The binder covers a mixed surface on its target, an L,D-transpeptidase family protein from Verrucomicrobiaceae: a mostly hydrophobic N-terminal helix, a short helix further along the chain, and loops bearing arginines and tryptophans.

Target sequence: MVKKAFAACVITLVAVLTWANWPGTPLPTGVNADRVVVVKSSRELILFRESKVLKRYRVSLGRVPIGPKEREGDGKTPEGVYRITEHKRDSTCHLALRISYPGAKDIQRAKAAGVSPGSDIMVHGIRNGWGFLGRSHRFTDWTAGCVAVTNPEIREILSAVPVGTVIEIRE

Starting binder sequence: EEKEIKRIIALAMLAFFETFAEAFEFMYAQYREKKRRAREEGNEEDEEEYREEFLEFYGIFLGIFKAIAKAFLEFLEADEE

Structure prediction before any mutation:
Amino acid sequence: MVKKAFAACVITLVAVLTWANWPGTPLPTGVNADRVVVVKSSRELILFRESKVLKRYRVSLGRVPIGPKEREGDGKTPEGVYRITEHKRDSTCHLALRISYPGAKDIQRAKAAGVSPGSDIMVHGIRNGWGFLGRSHRFTDWTAGCVAVTNPEIREILSAVPVGTVIEIRE
Amino acid sequence: EEKEIKRIIALAMLAFFETFAEAFEFMYAQYREKKRRAREEGNEEDEEEYREEFLEFYGIFLGIFKAIAKAFLEFLEADEE
């Protein structure tokens, strides 16, 4: 292999990792969101306070990203109105916010189809040990149905979004 | 000089592909070992968790590989005009 080709590969990897981990504009401290919206079609999670946008985050969705979650194991991210039920600081994906999936509509749909709706839908970071991938996680939808952001982003979101906050996930 | 640059870029793409293939094979081997141990213990919950971990890794790494490969090809294509 030509030495210049290896140098180009190394420079490319360094550039990608530098970009992927470059600090974004921080959310101001002490500001709490009163509503969260996930827009699946644009891969955005949006924090609101009093109808004003506080910050937008780019996200990855479930590996089957179109349509609402209908059953355990389908790889789909739910659609509906939920609430944050728990802050998890011991997550295998850094930190997590648990949401109230399955809701009544999800349960009814799964029951009618004779299947389990699944559970454990969260907003979370990157799997432990892999946080250095940063923003590069966003090139694909890779979860089992959860909404993923970078590790710095989930830290910020967890601190700004109290348990009980409404989260709406829509197309 | 232009042909030299294109050849360097093409060789960097090949090295990048080979590096990703080796990383993928390493992660797949780790997954197979974890799955085998979980199956021997009869632990279906751990077996499913390791499968999900591998699928997450596969998705992220494939996305990164495709994005970098596309950038290289677009760079080479721009030079052909």
């Amino acid at each position: 292999m030509v030495k210049k080709a290896f140098a180009a590969c190394v420079i490319t990897l360094v550039a990608v990792l530098t970009w992927a981990n470059w600090p974004g504009t921080p959310l101001p401290t002490g500001v709490n969101a009163d509503r969260v919206v996930v827009v699946k079609s644009s891969r955005e999670l949006i924090l609101f306070r009093e109808s004003k946008v506080l910050k937008r985050y780019r996200v990855s969705l479930g590996r089957v990203p179109i349509g609402p979650k209908e059953r355990e194991g389908d790889g789909k991210t739910p659609e509906g109105v939920y609430r944050i039920t728990e802050h998890k600081r011991d997550s295998t994906c850094h930190l997590a916010l648990r949401i109230s999936y399955p809701g009544a509509k999800d349960i009814q749909r799964a029951k009618a189809a004779g299947v389990s709706p699944g559970s454990d839908i969260m907003v979370h970071g990157i799997r432990n040990g892999w946080g250095f991938l940063g923003r590069s996680h966003r090139f694909t939808d890779w979860t089992a149905g959860c909404v993923a952001v970078t590790n710095p982003e989930i830290r910020e979101i967890l601190s700004a979004v109290p348990v009980g906050t409404v989260i709406e996930i829509r197309e | 000089e232009e042909k030299e640059i294109k050849r360097i870029i093409a060789l960097a793409m090949l090295a990048f592909f080979e590096t990703f293939a080796e990383a993928f094979e390493f992660m797949y081997a780790q997954y197979r070992e974890k799955k085998r141990r979980a199956r021997e213990e009869g632990n279906e919950e751990d077996e499913e968790e390791y499968r999900e971990e591998f699928l997450e890794f596969y998705g992220i790494f494939l996305g990164i590989f495709k994005a970098i490969a596309k950038a290289f090809l677009e760079f080479l294509e721009a030079d052909e005009e």

The binder is an 81-residue minibinder. Its first helix lies along the target's N-terminal helix, while its second reaches the target's Arg63, Arg127, Trp130 and the stretch from Leu133 to Trp142. All structures and binding effects here are computational predictions, with no experimental measurement behind them. Each round makes mutations in the current lead, initially the starting binder, and is compared with that lead.

## Round 1

How would you characterise the binding outcome of A12T with F61M?

Result: Predicted binding improves, and both mutations enter the current lead. In the binder's first helix, Ala12 rests on target Ala5, whereas the larger Thr12 meets target Ala8 and Cys9. In the second helix, Phe61 lies against target Trp130 and Leu133, while Met61 finds no stable partner. Threonine may fit the target's small side chains more snugly, but neither mutation is tested alone.

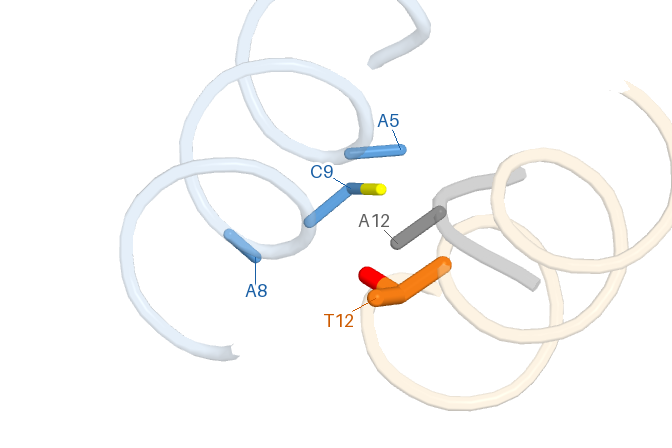
A12T beside target Ala5, Ala8 and Cys9, with the old side chain gray, the new one orange and target residues blue. Each close-up shows one of several predicted models, with close polar atoms joined by dashes; the text goes by what most predictions agree on, which may be fewer bonds.

## Round 2

Should I worry about binding with E53R and G63H?

Result: Yes, binding is predicted to worsen sharply, so the lead stays. Binder Glu53 lies against target Arg127, and binder Gly63 grazes target Phe139 and Thr140. The variant has no reliable bound structure. Arginine could repel the target's arginine, and histidine could crowd a spot where glycine takes almost no room.

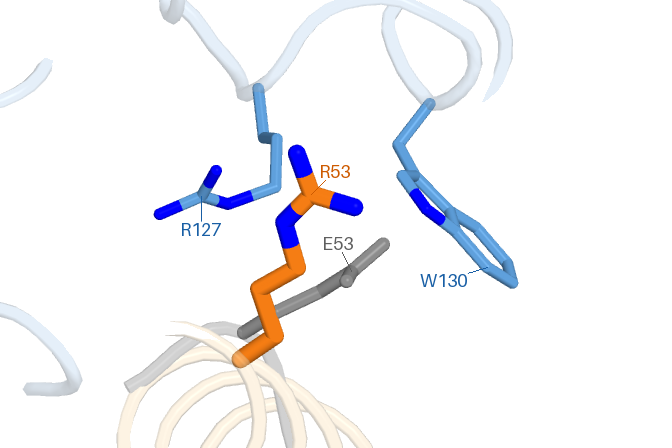
E53R, overlaid on the earlier design's pose, near target Arg127 and Trp130.

## Round 3

Does the binder bind the target better with L11I and E49Y?

Result: No, predicted binding is worse, and both are dropped. Binder Ile11 keeps leucine's contact with target Met1 and adds Ala5. Binder Tyr49 touches target Thr92 and Arg127 and hydrogen-bonds to the latter, but gives up glutamate's salt bridge. Binder Arg51 also ends up near target Arg63, a like charge. The poorer electrostatics may outweigh the added packing.

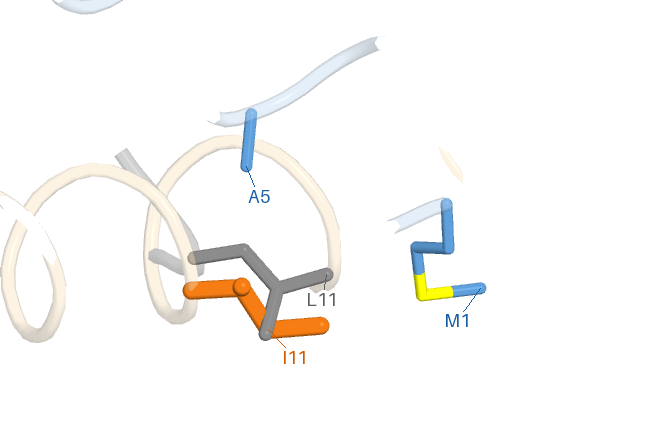
L11I beside target Met1 and Ala5.

## Round 4

Do T12S and E56P confer improved recognition of the target?

Result: No, predicted recognition falls steeply, and the lead is unchanged. The variant cannot be placed with confidence. Serine lacks the methyl group of binder Thr12, which sits against target Ala8 and Cys9. Binder Glu56 forms a salt bridge with target Arg127 and leans on Trp142; proline removes that charge and tends to disrupt helices, making it a plausible culprit.

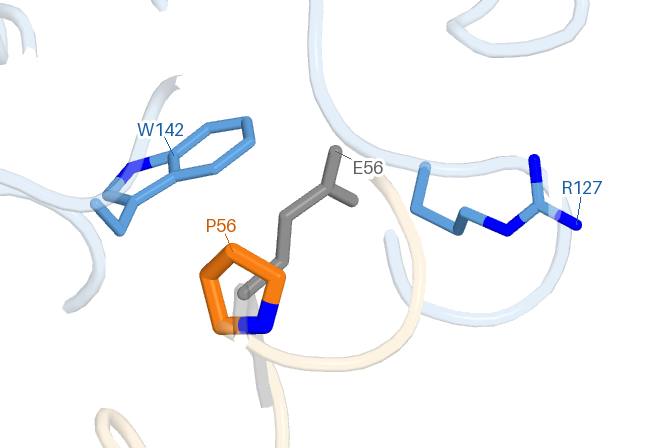
E56P near target Arg127 and Trp142.

## Round 5

What is the binding outcome of F16Y with I68Y?

Result: Predicted binding is severely impaired, and neither is kept. Binder Phe16 nestles against target Cys9, Thr12 and Leu13, while binder Ile68 has no persistent contact in the current lead. With no trustworthy pose for the variant, one can only suppose that the tyrosines' bulk or hydroxyl groups suit this largely nonpolar helix poorly.

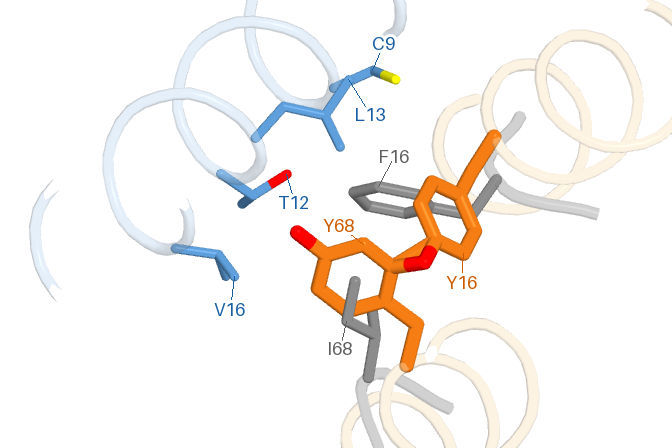
F16Y and I68Y near target Cys9, Thr12, Leu13 and Val16.

## Round 6

Are F16L and E56Y any cause for concern?

Result: Yes, binding is expected to be much weaker, so the lead stands. No convincing complex emerges. Leucine keeps binder position 16 hydrophobic beside target Cys9, Thr12 and Leu13, whereas tyrosine at binder position 56 cannot form a salt bridge with target Arg127. Both variants lacking Glu56 so far fare badly, which suggests its charge matters, though each carries another mutation.

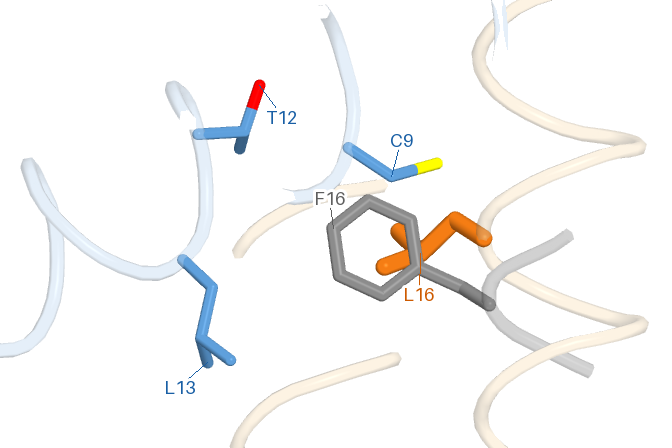
F16L beside target Cys9, Thr12 and Leu13.

## Round 7

Is the target bound better with R7W and I68W?

Result: No, the prediction is far worse, and both are discarded. Binder Arg7 rests on target Met1, and binder Ile68 has no lasting target partner. The variant's placement is uncertain, and these sparse contacts do not explain so large a loss. As in round 5, a big ring at binder position 68 may simply not fit.

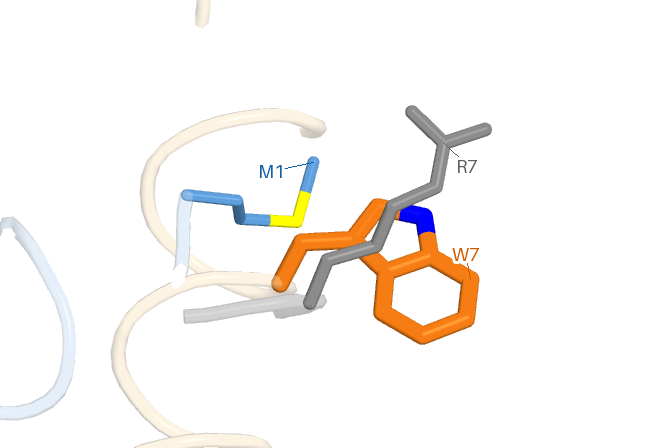
R7W beside target Met1.

## Round 8

Does recognition improve with E53Y and F72R?

Result: No, computed recognition is much poorer, and the lead is retained. There is no dependable pose to inspect. Tyrosine removes the negative charge of binder Glu53 beside target Arg127. Arginine puts a charge where binder Phe72 brushes target Thr12, and might also upset the binder's own hydrophobic packing. Either could be responsible.

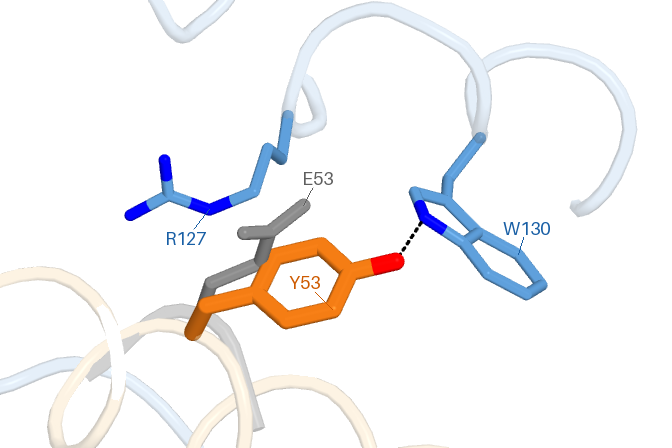
E53Y near target Arg127 and Trp130.

## Round 9

How is binding affected by I64L with I68L?

Result: Predicted binding is impaired, so both isoleucines stay. Binder position 64 shifts its contact from target Ser136 to Phe139, and Leu68 only skims target Thr12 and Val16, where Ile68 has no steady hold. Leucine matches isoleucine in size but branches further from the backbone, so shape may matter here; the contacts alone do not settle why.

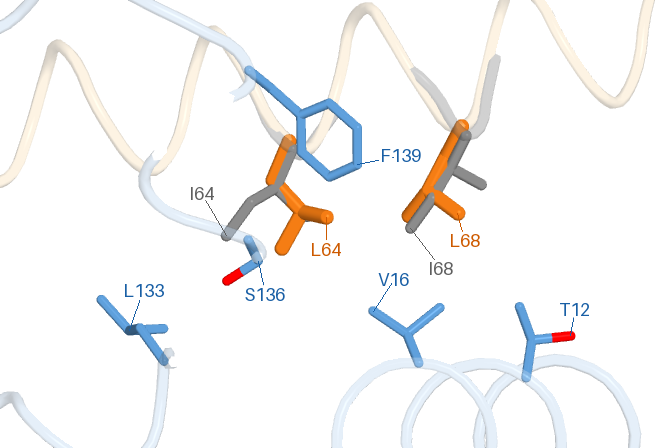
I64L and I68L among target Thr12, Val16, Leu133, Ser136 and Phe139.

## Round 10

Need I worry about what T12E does to binding?

Result: Yes, binding is predicted to deteriorate greatly, and Thr12 remains in the binder. This lone mutation is enough to leave the model without a credible complex. Threonine fits against target Ala8 and Cys9; glutamate is probably too long and too costly to bury against residues that cannot balance its charge.

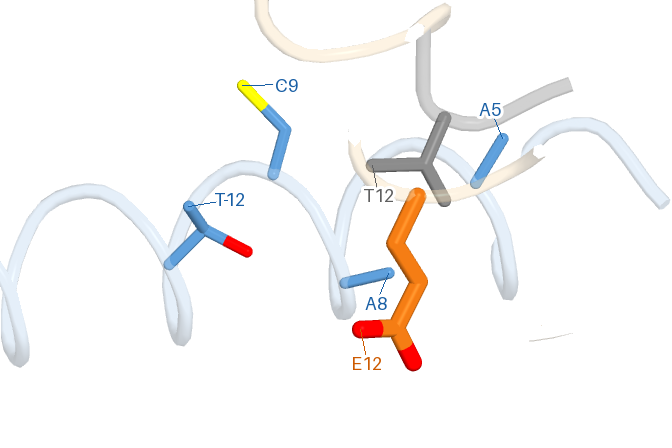
T12E near target Ala5, Ala8, Cys9 and Thr12.

## Round 11

Does the binder bind better with F57L?

Result: Yes, predicted binding is better, and Leu57 joins the current lead. At this position in the binder's second helix, phenylalanine and leucine both lie against target Trp130, so the contacts do not explain the gain. An aromatic partner is evidently unnecessary, and the smaller leucine may settle against the tryptophan more easily.

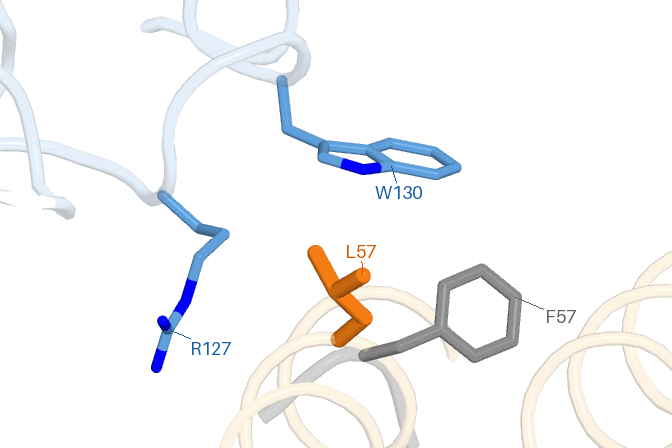
F57L near target Arg127 and Trp130.

## Round 12

Do E53L and E56H give improved recognition of the target?

Result: No, modelled recognition worsens drastically, and neither is adopted. The variant has no well-defined binding position. Binder Glu53 and Glu56 both meet target Arg127, with Glu56 also touching Trp142. Leucine and a mostly neutral histidine remove both negative charges, probably leaving the arginine poorly compensated.

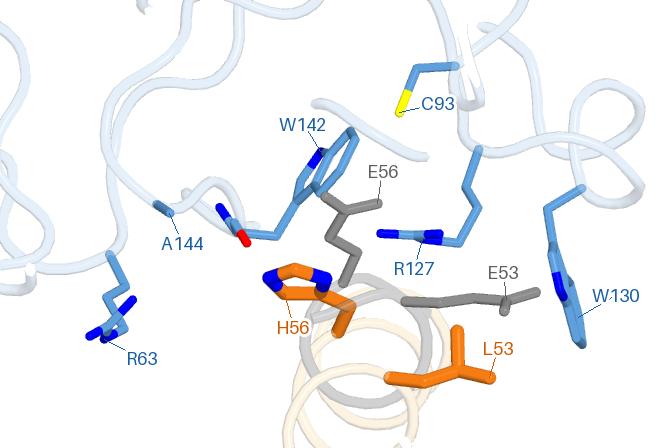
E56H and E53L among target Arg63, Arg127, Trp130 and Trp142.

## Round 13

How would you describe the binding outcome of E4R?

Result: Predicted binding is essentially unchanged, and the lead keeps Glu4. This glutamate, near the binder's N-terminus, touches target Met1 and forms a salt bridge with Lys4. Arginine instead puts a positive charge near that lysine. The indifference suggests a peripheral, water-exposed pairing that contributes little.

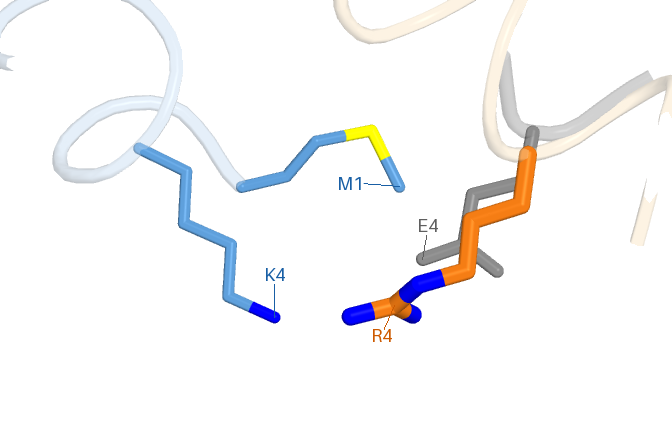
E4R beside target Met1 and Lys4.

## Round 14

Should E52D and I64E worry me?

Result: Yes, a large loss of binding is predicted, and the lead carries on. The variant cannot be reliably positioned. Aspartate keeps the charge of binder Glu52 but may be too short to reach its salt-bridge partner, target Arg63. Glutamate brings a charge where binder Ile64 sits against target Ser136 and Phe139, perhaps the harsher change.

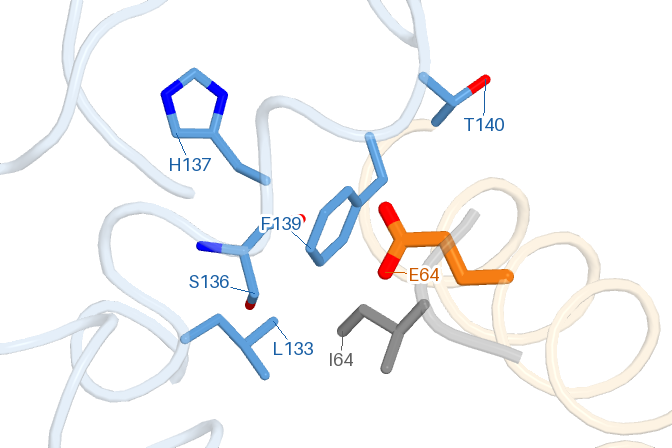
I64E, overlaid on the earlier design's pose, near target Leu133, Ser136, His137, Phe139 and Thr140.

## Round 15

Is binding better with I8L and F16I?

Result: Yes, it is predicted to be better, and both pass into the current lead. Binder Ile8 touches only target Met1, while Leu8 also reaches Lys4 and Ala5. Binder Ile16 keeps phenylalanine's contacts with target Cys9 and Thr12 but loses Leu13. The broader fit at position 8 may help, though credit cannot be divided. Since position 16 can do without a ring, E56Y looks the likelier problem in round 6.

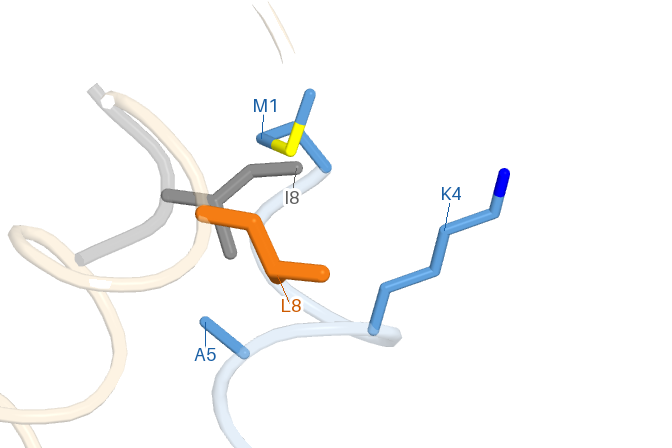
I8L beside target Met1, Lys4 and Ala5.

## Round 16

Do L55I and G59L confer improved recognition?

Result: Yes, predicted recognition improves, and the current lead takes both. Binder Ile55 has only a glancing contact with target Arg63, where Leu55 sits firmly. Binder Gly59 merely skirts target Thr140 and Trp142, but Leu59 presses against Arg63 and Trp142, and binder Leu57 now reaches target Arg127. Leucine plausibly fills a gap and steadies the helix better than glycine, although it is not tested alone.

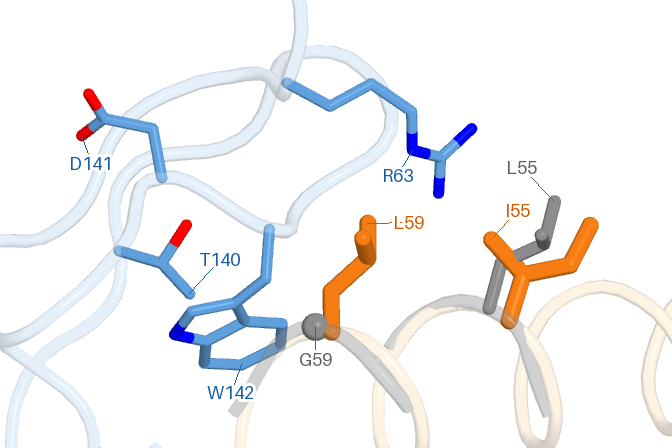
G59L and L55I near target Arg63, Thr140, Asp141 and Trp142.

## Round 17

What binding outcome follows from A15M with E49D?

Result: Predicted binding stays about the same, so neither is carried forward. Binder Met15 extends alanine's contact with target Cys9 to Val2, Ala5 and Phe6, and binder Leu11 gains target Val2 and Ala5. Binder Asp49 keeps the salt bridge to target Arg127 but loses glutamate's hydrogen bond to Thr92. Binder Glu4 also leaves target Met1, and binder Leu57 leaves target Arg127. Gains and losses may cancel.

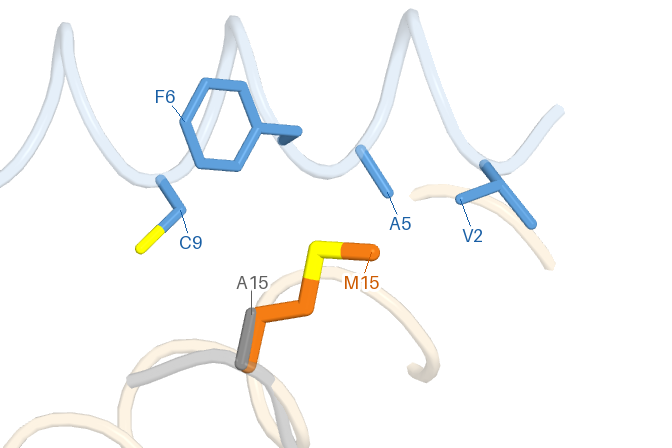
A15M beside target Val2, Ala5, Phe6 and Cys9.

## The best design

The best design is the lead from round 16, carrying I8L, A12T, F16I, L55I, F57L, G59L and F61M. It is predicted to bind far better than the starting binder, with a confidently modelled interface.

Final binder sequence: EEKEIKRLIALTMLAIFETFAEAFEFMYAQYREKKRRAREEGNEEDEEEYREEFIELYLIMLGIFKAIAKAFLEFLEADEE

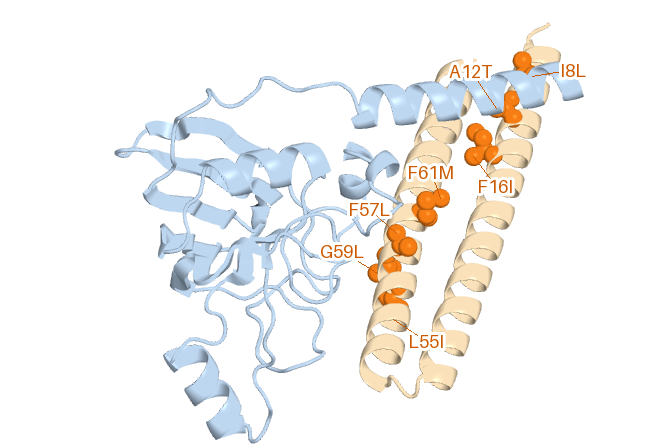
The final complex, with the target pale blue, the binder pale orange and side chains that differ from the start shown as orange spheres.

## What does this target want from a binder?

Along the target's N-terminal helix, the predictions favor compact, uncharged side chains: binder Leu8 against target Met1, Lys4 and Ala5, binder Thr12 against target Ala8 and Cys9, and binder Ile16 against target Cys9 and Thr12.

At the target's arginines, they favor keeping acidic partners: binder Glu49, Glu53 and Glu56 around Arg127, and binder Glu52 at Arg63. Aspartate appears tolerable at position 49.

Around the target's aromatic residues, they favor aliphatic packing: binder Leu57 on Trp130, Leu59 on Trp142 and Arg63, Ile60 on His137 and Trp142, and Ile64 on Ser136 and Phe139. Binder Ile68, which meets target Val16 in the final model, is also best kept.

The predictions disfavor glutamate at binder position 12 most directly. From paired mutations, and so less certainly, they also argue against losing the acids at binder positions 53 and 56, putting charge at 64 or 72, and placing large rings at 63 or 68.